The target was a carboxymuconolactone decarboxylase-like domain-containing protein from Chloroflexota.

Target sequence: MTQKHHPALAPMCFRKLKEVDPELGRVTGKFWATVWGTERALPPRYKYLIALGMALAAGRDRQATRELIKAYGAGATLDELRETFMLIPWNFGVSYFCSEVSTGTPMRALELIAELEGAGMTREAVVKQLKTRLKSQIGFEGE

Starting antibody Fv, with heavy (HC) and light (LC) chains each numbered sequentially: VH: QVQLVQSGAEVKKPGASVKVSCKAFGYDFLRSLTHWVRQAPGQGLEWVGWIENREGITNYAQKFQGRVTMTRDTSISTAYMELSRLRSDDTAVYYCARQQLWGSYLAIWGQGTMVTVSS VL: DIQMTQSPSSVSASVGDRVTIACRASESIDNKLNWYQQRPGKAPQLLIYAASKLQSGVPSRFSGSGSGTDFTLTINSLQPEDFATYYCQQSLTLPRTFGGGTKLEIK

Predicted structure:
Amino acid sequence: MTQKHHPALAPMCFRKLKEVDPELGRVTGKFWATVWGTERALPPRYKYLIALGMALAAGRDRQATRELIKAYGAGATLDELRETFMLIPWNFGVSYFCSEVSTGTPMRALELIAELEGAGMTREAVVKQLKTRLKSQIGFEGE
Amino acid sequence: QVQLVQSGAEVKKPGASVKVSCKAFGYDFLRSLTHWVRQAPGQGLEWVGWIENREGITNYAQKFQGRVTMTRDTSISTAYMELSRLRSDDTAVYYCARQQLWGSYLAIWGQGTMVTVSS
Amino acid sequence: DIQMTQSPSSVSASVGDRVTIACRASESIDNKLNWYQQRPGKAPQLLIYAASKLQSGVPSRFSGSGSGTDFTLTINSLQPEDFATYYCQQSLTLPRTFGGGTKLEIK
Repeated sequence: MTQKHHPALAPMCFRKLKEVDPELGRVTGKFWATVWGTERALPPRYKYLIALGMALAAGRDRQATRELIKAYGAGATLDELRETFMLIPWNFGVSYFCSEVSTGTPMRALELIAELEGAGMTREAVVKQLKTRLKSQIGFEGE
Repeated sequence: QVQLVQSGAEVKKPGASVKVSCKAFGYDFLRSLTHWVRQAPGQGLEWVGWIENREGITNYAQKFQGRVTMTRDTSISTAYMELSRLRSDDTAVYYCARQQLWGSYLAIWGQGTMVTVSS
Repeated sequence: DIQMTQSPSSVSASVGDRVTIACRASESIDNKLNWYQQRPGKAPQLLIYAASKLQSGVPSRFSGSGSGTDFTLTINSLQPEDFATYYCQQSLTLPRTFGGGTKLEIK
């Protein structure tokens, strides 16, 4: 079954890639559509959770924050997000988690979801707040 | 020690306004919401609204829309609730309460502020 | 708005009794229900959150159960300090809404 997926955040790099080389932009767009743009064996929320884990492990603060927002927008629960974070100290060490993850923007995004969902806001409203409050950290939408 | 300390009791006439304060101690005020709940004498609990302390986003129960304003001063960790055009049925104890970061419950409450509206 | 209905509105019981208080939501709230105890002249205190989780420091004689629309608070082996008014509160949506309260009187 093939179903289109529309992420909470647009891919950032396509405009820049098209400016550098139009053919590179076209090929990258097709690659993205294959990986993210249609639902395949792994539903989008799980792919974003995996991507979040990868970005957290690599210390990529902006990417991790964007993957978290996309995972949440695709239906990931607060508990699923928390559990993804909890894998890091086990697999990469508590010292790394404390120094690089616990103080980062992805952690702030997680705390905002917990706060605003707990306050009774809908998923859609929380996504909107995440985009607004973290705009400088996640880059501009639609690039 | 984590606590919320509210301003003292107020007596007001119908048509006036009242502003109740709620000062937070012992926790990160910016990482929490302040809820306001009132209780008329002999009656149950009624949710008035909340303010998200960092950004000042508010949500009010429909009954109070247009009459209530919630604000905060982040420099002194204090939340405020102002209720205008007071009526006798606004006579109540007004509580502030903190929402826990990892939950949707109110574990920490202020002592309450009695607001009496009488002619 | 989600309406919360508590029953009974009051109950008299003896020390050592088992007391059950019911709370019904007008639509499903999953497990997003809290219970508060309010002693005369005091602010409410949280007893139970997420329908069944005991707040720290609350005696184990208190328990909560239910999901969806029907919830109960149970006090096993009632103690003198348990006479108070009990409120349920839904925490799924805005506005937050409370039940009408159940006054527990000890005889």

All structures and binding outcomes described here were computed predictions, and none was measured experimentally.

## Candidate 1

HC Q99W+G103T greatly reduced predicted binding. In the starting template, Q99 in CDR-H3 hydrogen-bonded to the backbone of target E115 and rested against target A119, while HC G103 grazed target G118. The variant could not be placed reliably. Tryptophan may have been too bulky for the glutamine's site, although threonine could also have contributed.

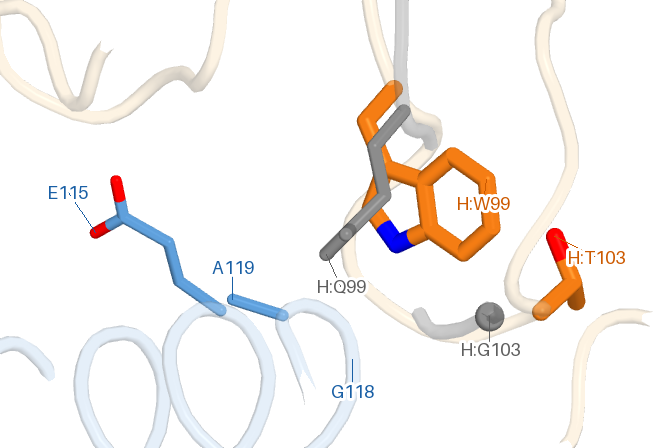
HC Q99W+G103T near target E115, G118 and A119, with old side chains in gray, new ones in orange and target residues in blue. In every panel, a dashed line is a polar contact in that particular model; the discussion ignores those that don't recur across predictions.

## Candidate 2

HC E55D+Q99S was expected to be a much weaker binder. E55 in CDR-H2 had lain against target R133, and no dependable complex emerged after both side chains were shortened. Serine was perhaps unable to reach the target E115 backbone as glutamine had, but its effect was not isolated.

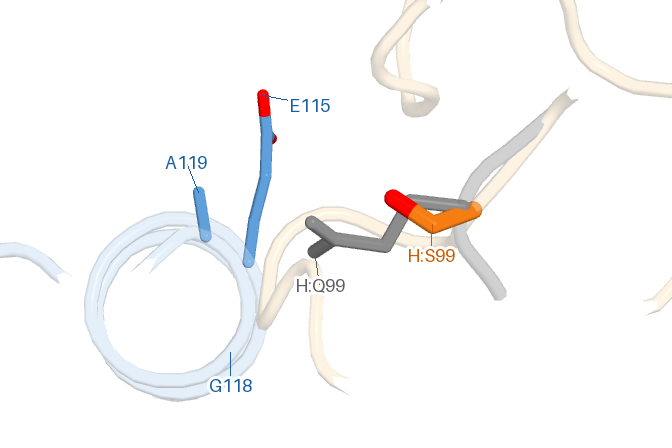
HC Q99S superimposed on the template's pose, beside target E115, G118 and A119.

## Candidate 3

HC R31K+W102V with LC R96I was predicted to destabilize the complex severely. HC R31 had formed a salt bridge with target E111, HC W102 had covered target R82, L110 and A114, and LC R96 had hydrogen-bonded to the target G118 backbone. With three contact sites altered and the resulting pose uncertain, no single mutation could be blamed.

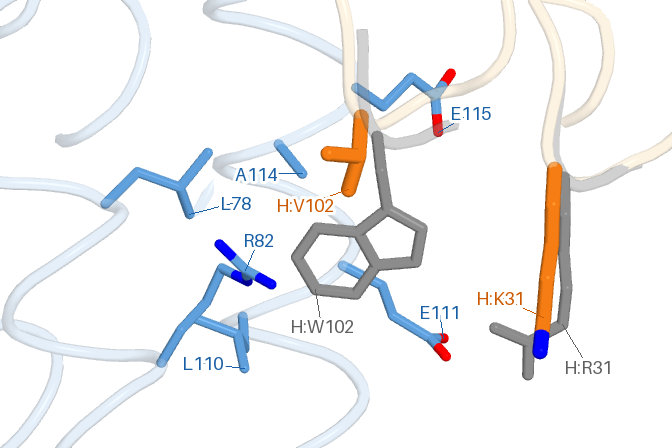
HC R31K+W102V overlaid on the template's pose, with target L78, R82, L110, E111, A114 and E115.

## Candidate 4

HC R54K+L101H+G103N was far inferior by the score. R54 had made no persistent contact and G103 only a marginal one, whereas L101 in CDR-H3 had packed against target E111 and E115. No reliable pose was obtained. Leucine may have suited the aliphatic parts of those glutamates better than the more polar histidine did, though the other mutations remained possible causes.

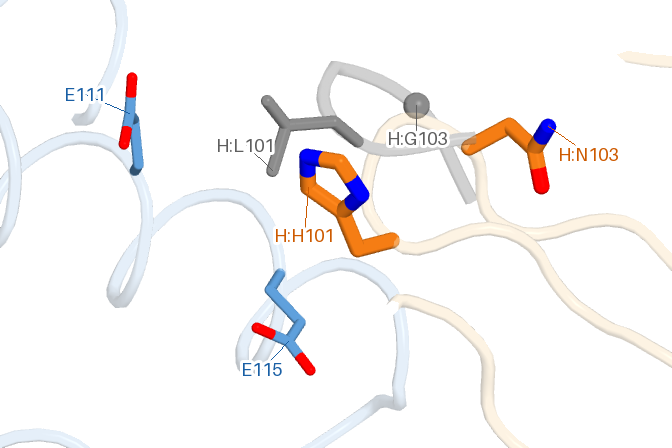
HC L101H+G103N beside target E111 and E115.

## Candidate 5

LC R96W improved predicted binding. This CDR-L3 position lost its hydrogen bond to the target G118 backbone but kept its packing against target A119, and HC S104 now bonded to that backbone instead. An indole plausibly suited this small, uncharged patch better than arginine, whose charge is costly to bury. The variant became the template.

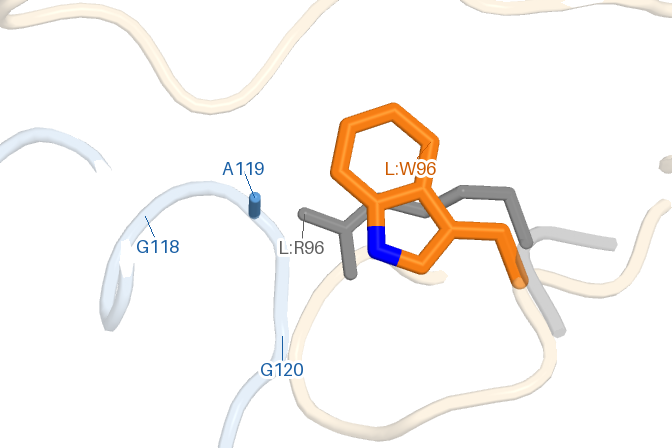
LC R96W beside target G118, A119 and G120.

## Candidate 6

With HC R31K+L33H, predicted binding was sharply reduced. In CDR-H1, R31 had paired with target E111, and HC L33 had sat against target E115 and A119. The variant had no trustworthy pose. Because lysine preserved the positive charge, replacing the nonpolar leucine seemed the likelier cause, but neither mutation was examined alone.

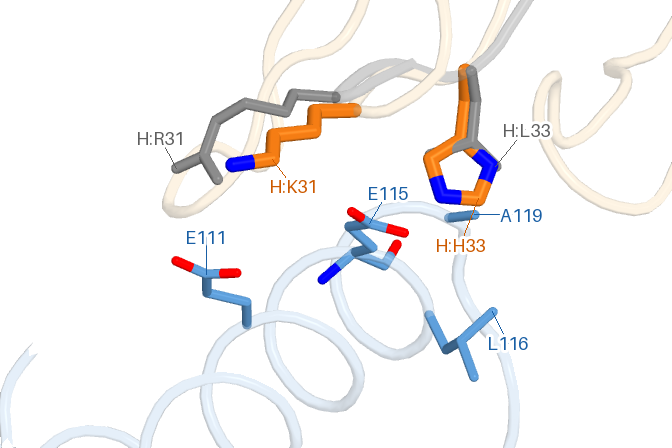
HC R31K+L33H near target E111, E115, L116 and A119.

## Candidate 7

HC Q100P with LC T93G was expected to be a much stronger binder. HC position 100 had no steady contact before or after, and LC position 93 still only brushed target G120. Elsewhere, HC S32 gained a backbone hydrogen bond to target E115, HC W50 reached target L116, and HC E52 met target L112. HC E52 also lost its salt bridge with target R133, and HC L33 left target A119. Proline restricts a backbone and glycine frees it, so the benefit may have come through loop shape. Both mutations were carried forward.

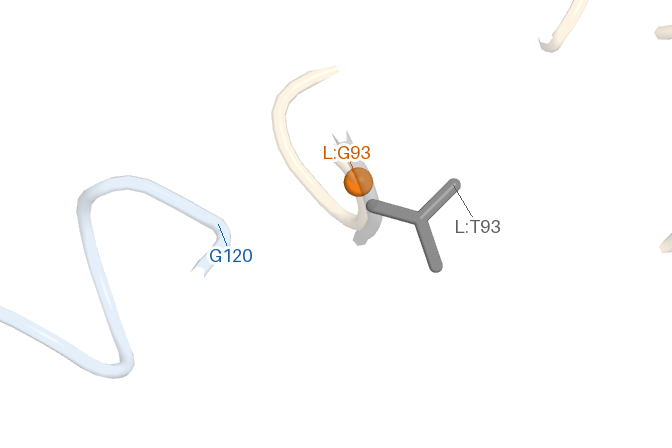
LC T93G next to target G120.

## Candidate 8

HC S32K+W50V with LC G93Q was greatly inferior to the template by the score. HC W50 had spanned target L116, A119 and M121 and hydrogen-bonded to the A119 backbone, whereas valine scarcely reached target G118 and A119. HC K32 lost the bond to target E115, LC Q93 made no lasting contact, and the pose shifted. Removing the indole may have cost an anchor, and a new salt bridge from HC R54 to target E115 did not rescue the variant.

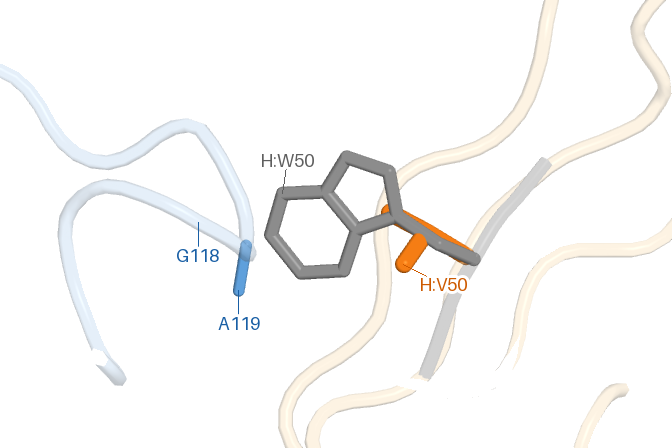
HC W50V near target G118 and A119, with the template superimposed on the new pose.

## Candidate 9

HC Q99N+S104N reduced predicted binding. N99 lost the hydrogen bond to the target E115 backbone and only skimmed target A119. HC N104 still lay against target G118 but no longer bonded to its backbone. Both replacements were polar, suggesting that side-chain length and geometry mattered at one or both sites.

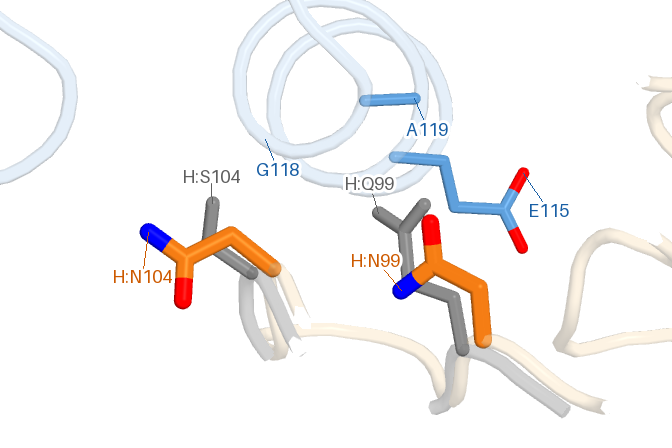
HC Q99N+S104N beside target E115, G118 and A119.

## Candidate 10

HC E52R with LC N31D+L94V was predicted to destabilize the complex greatly. HC E52 had packed against target L112, E115 and L116, and LC L94 against target G120 and M121, while LC N31 had no stable contact. Arginine might have paired with target E115, yet no convincing pose resulted. Disrupted packing at either contact site was a possible explanation.

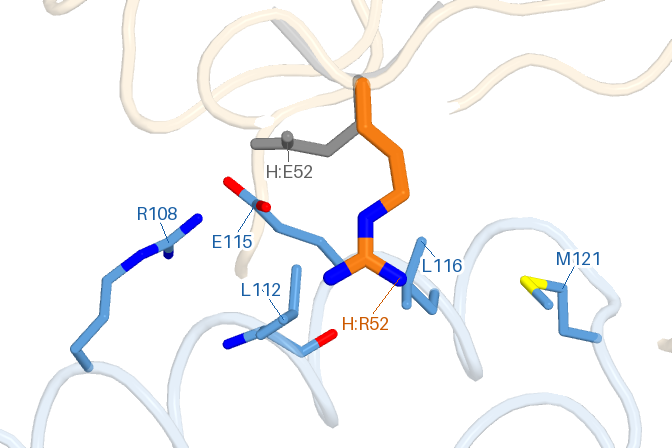
HC E52R placed on the template's pose, with target R108, L112, E115, L116 and M121.

## Candidate 11

The single mutation HC S104E strongly reduced predicted binding. Serine had fitted against target G118 and donated a hydrogen bond to its backbone, and the variant could not be positioned with confidence. A charged glutamate side chain cannot donate that bond, and it was probably also too long for such a close approach.

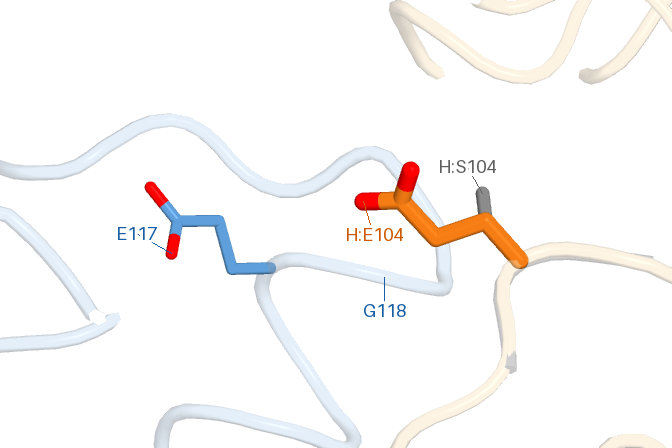
HC S104E overlaid on the template's pose, beside target E117 and G118.

## Candidate 12

HC W50Y+G103S left predicted binding essentially unchanged. Tyrosine retained packing against target A119 but lost the backbone hydrogen bond and the contacts with target L116 and M121. HC S103, like glycine, only grazed target G118. An aromatic ring over target A119 may therefore have been sufficient, unless the serine masked a loss. The template was retained.

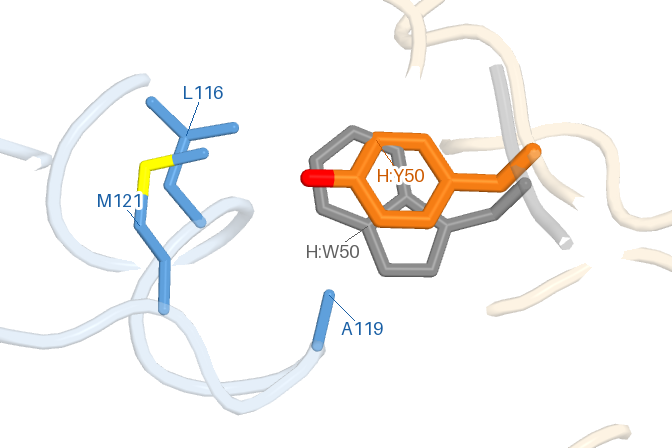
HC W50Y near target L116, A119 and M121.

## Candidate 13

HC E55Y+G103E+A107D was predicted to stabilize the complex. Y55 gave up a salt bridge with target R108 while keeping the packing against target L112 and R133 and a backbone hydrogen bond to the latter. HC E103 remained marginal to target G118, and HC position 107 still lacked steady contact. The ring may have packed more favorably, but the contacts did not clearly explain the gain. All three mutations entered the template.

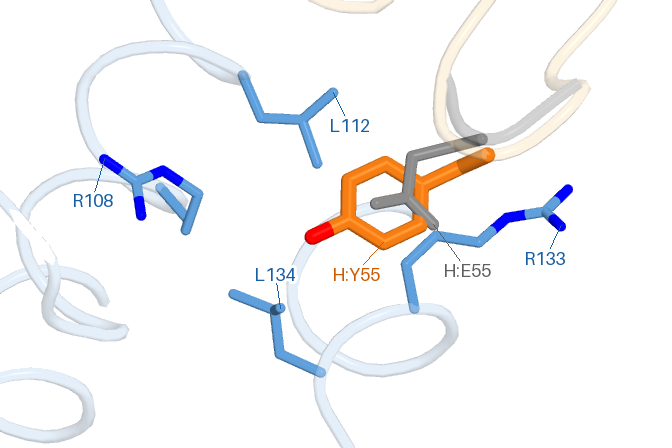
HC E55Y beside target R108, L112, R133 and L134.

## Candidate 14

HC E52R alone was expected to give a far weaker binder. Glutamate had lain against target L112, E115 and L116 despite sharing the charge of E115. As in candidate 10, no reliable pose was found, this time without any accompanying mutation. Arginine's bulk, or repulsion from target R108 and R133, may have outweighed any attraction to target E115.

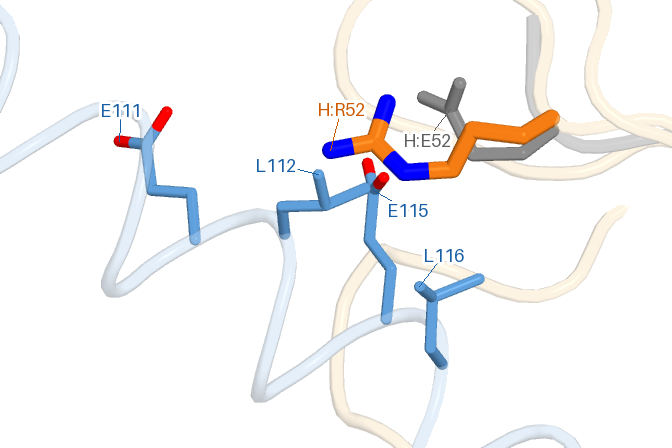
HC E52R superimposed on the template's pose, with target E111, L112, E115 and L116.

## Candidate 15

HC W102V with LC S91L was much inferior by the score. Tryptophan had stretched across target L78, R82, L110 and A114, but valine kept only slight contact with R82. LC L91 lost the serine's glancing contacts with target G118 and G120, and HC Q99 moved its hydrogen bond from the backbone of target E115 to that of G118. Lost aromatic packing was the likeliest cause, consistent with candidate 3, although W102V was never tried alone.

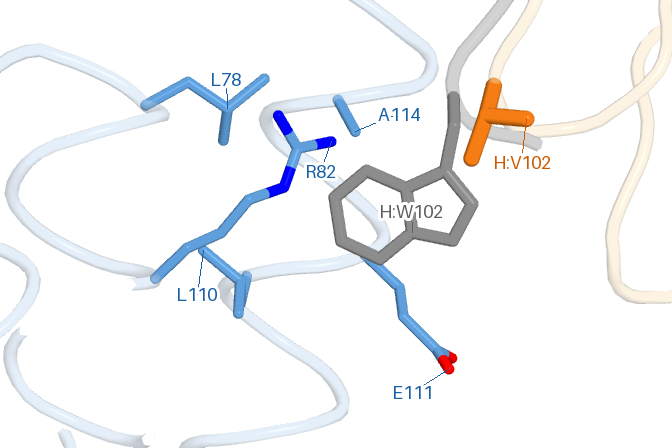
HC W102V near target L78, R82, L110, E111 and A114.

## Final design and target preferences

Candidate 13 was the best overall, with predicted binding greatly improved over the start. It carried HC E55Y+Q100P+G103E+A107D and LC T93G+R96W, and its interface was modelled with confidence.

Final sequence: VH: QVQLVQSGAEVKKPGASVKVSCKAFGYDFLRSLTHWVRQAPGQGLEWVGWIENRYGITNYAQKFQGRVTMTRDTSISTAYMELSRLRSDDTAVYYCARQPLWESYLDIWGQGTMVTVSS VL: DIQMTQSPSSVSASVGDRVTIACRASESIDNKLNWYQQRPGKAPQLLIYAASKLQSGVPSRFSGSGSGTDFTLTINSLQPEDFATYYCQQSLGLPWTFGGGTKLEIK

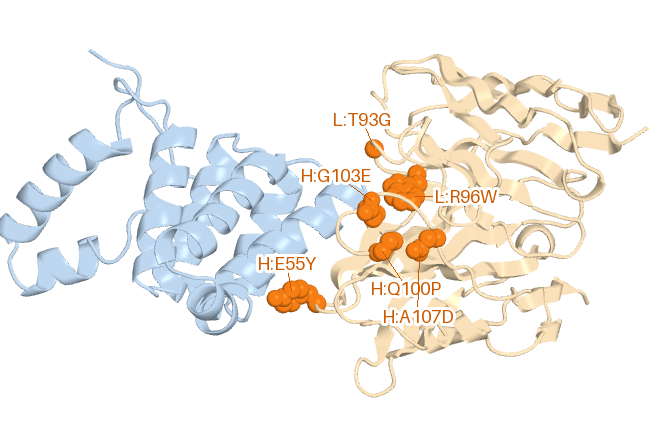
The final complex, with the target in pale blue, the binder in pale orange and side chains differing from the start as orange spheres.

The predictions favored aromatic and nonpolar packing along target residues 108–121. HC W102 covered target L78, R82, L110 and A114, while LC W96 and an aromatic residue at HC 50 met target A119. Leucines at HC 33, HC 101 and LC 94, together with HC E52, Y55 and I57, extended the packing. The preferred polar contacts were HC R31 with target E111, the HC S32 backbone with target E115, and HC Q99 and S104 with the target backbone at E115 and G118. HC P100 and LC G93 were favored as a pair, probably for their effect on loop shape.

The predictions argued most directly against arginine at HC 52 and glutamate at HC 104. On the weaker evidence of combined mutations, they also disfavored valine at HC 50 or 102, histidine at HC 33 or 101, lysine at HC 31, and every replacement tried for HC Q99.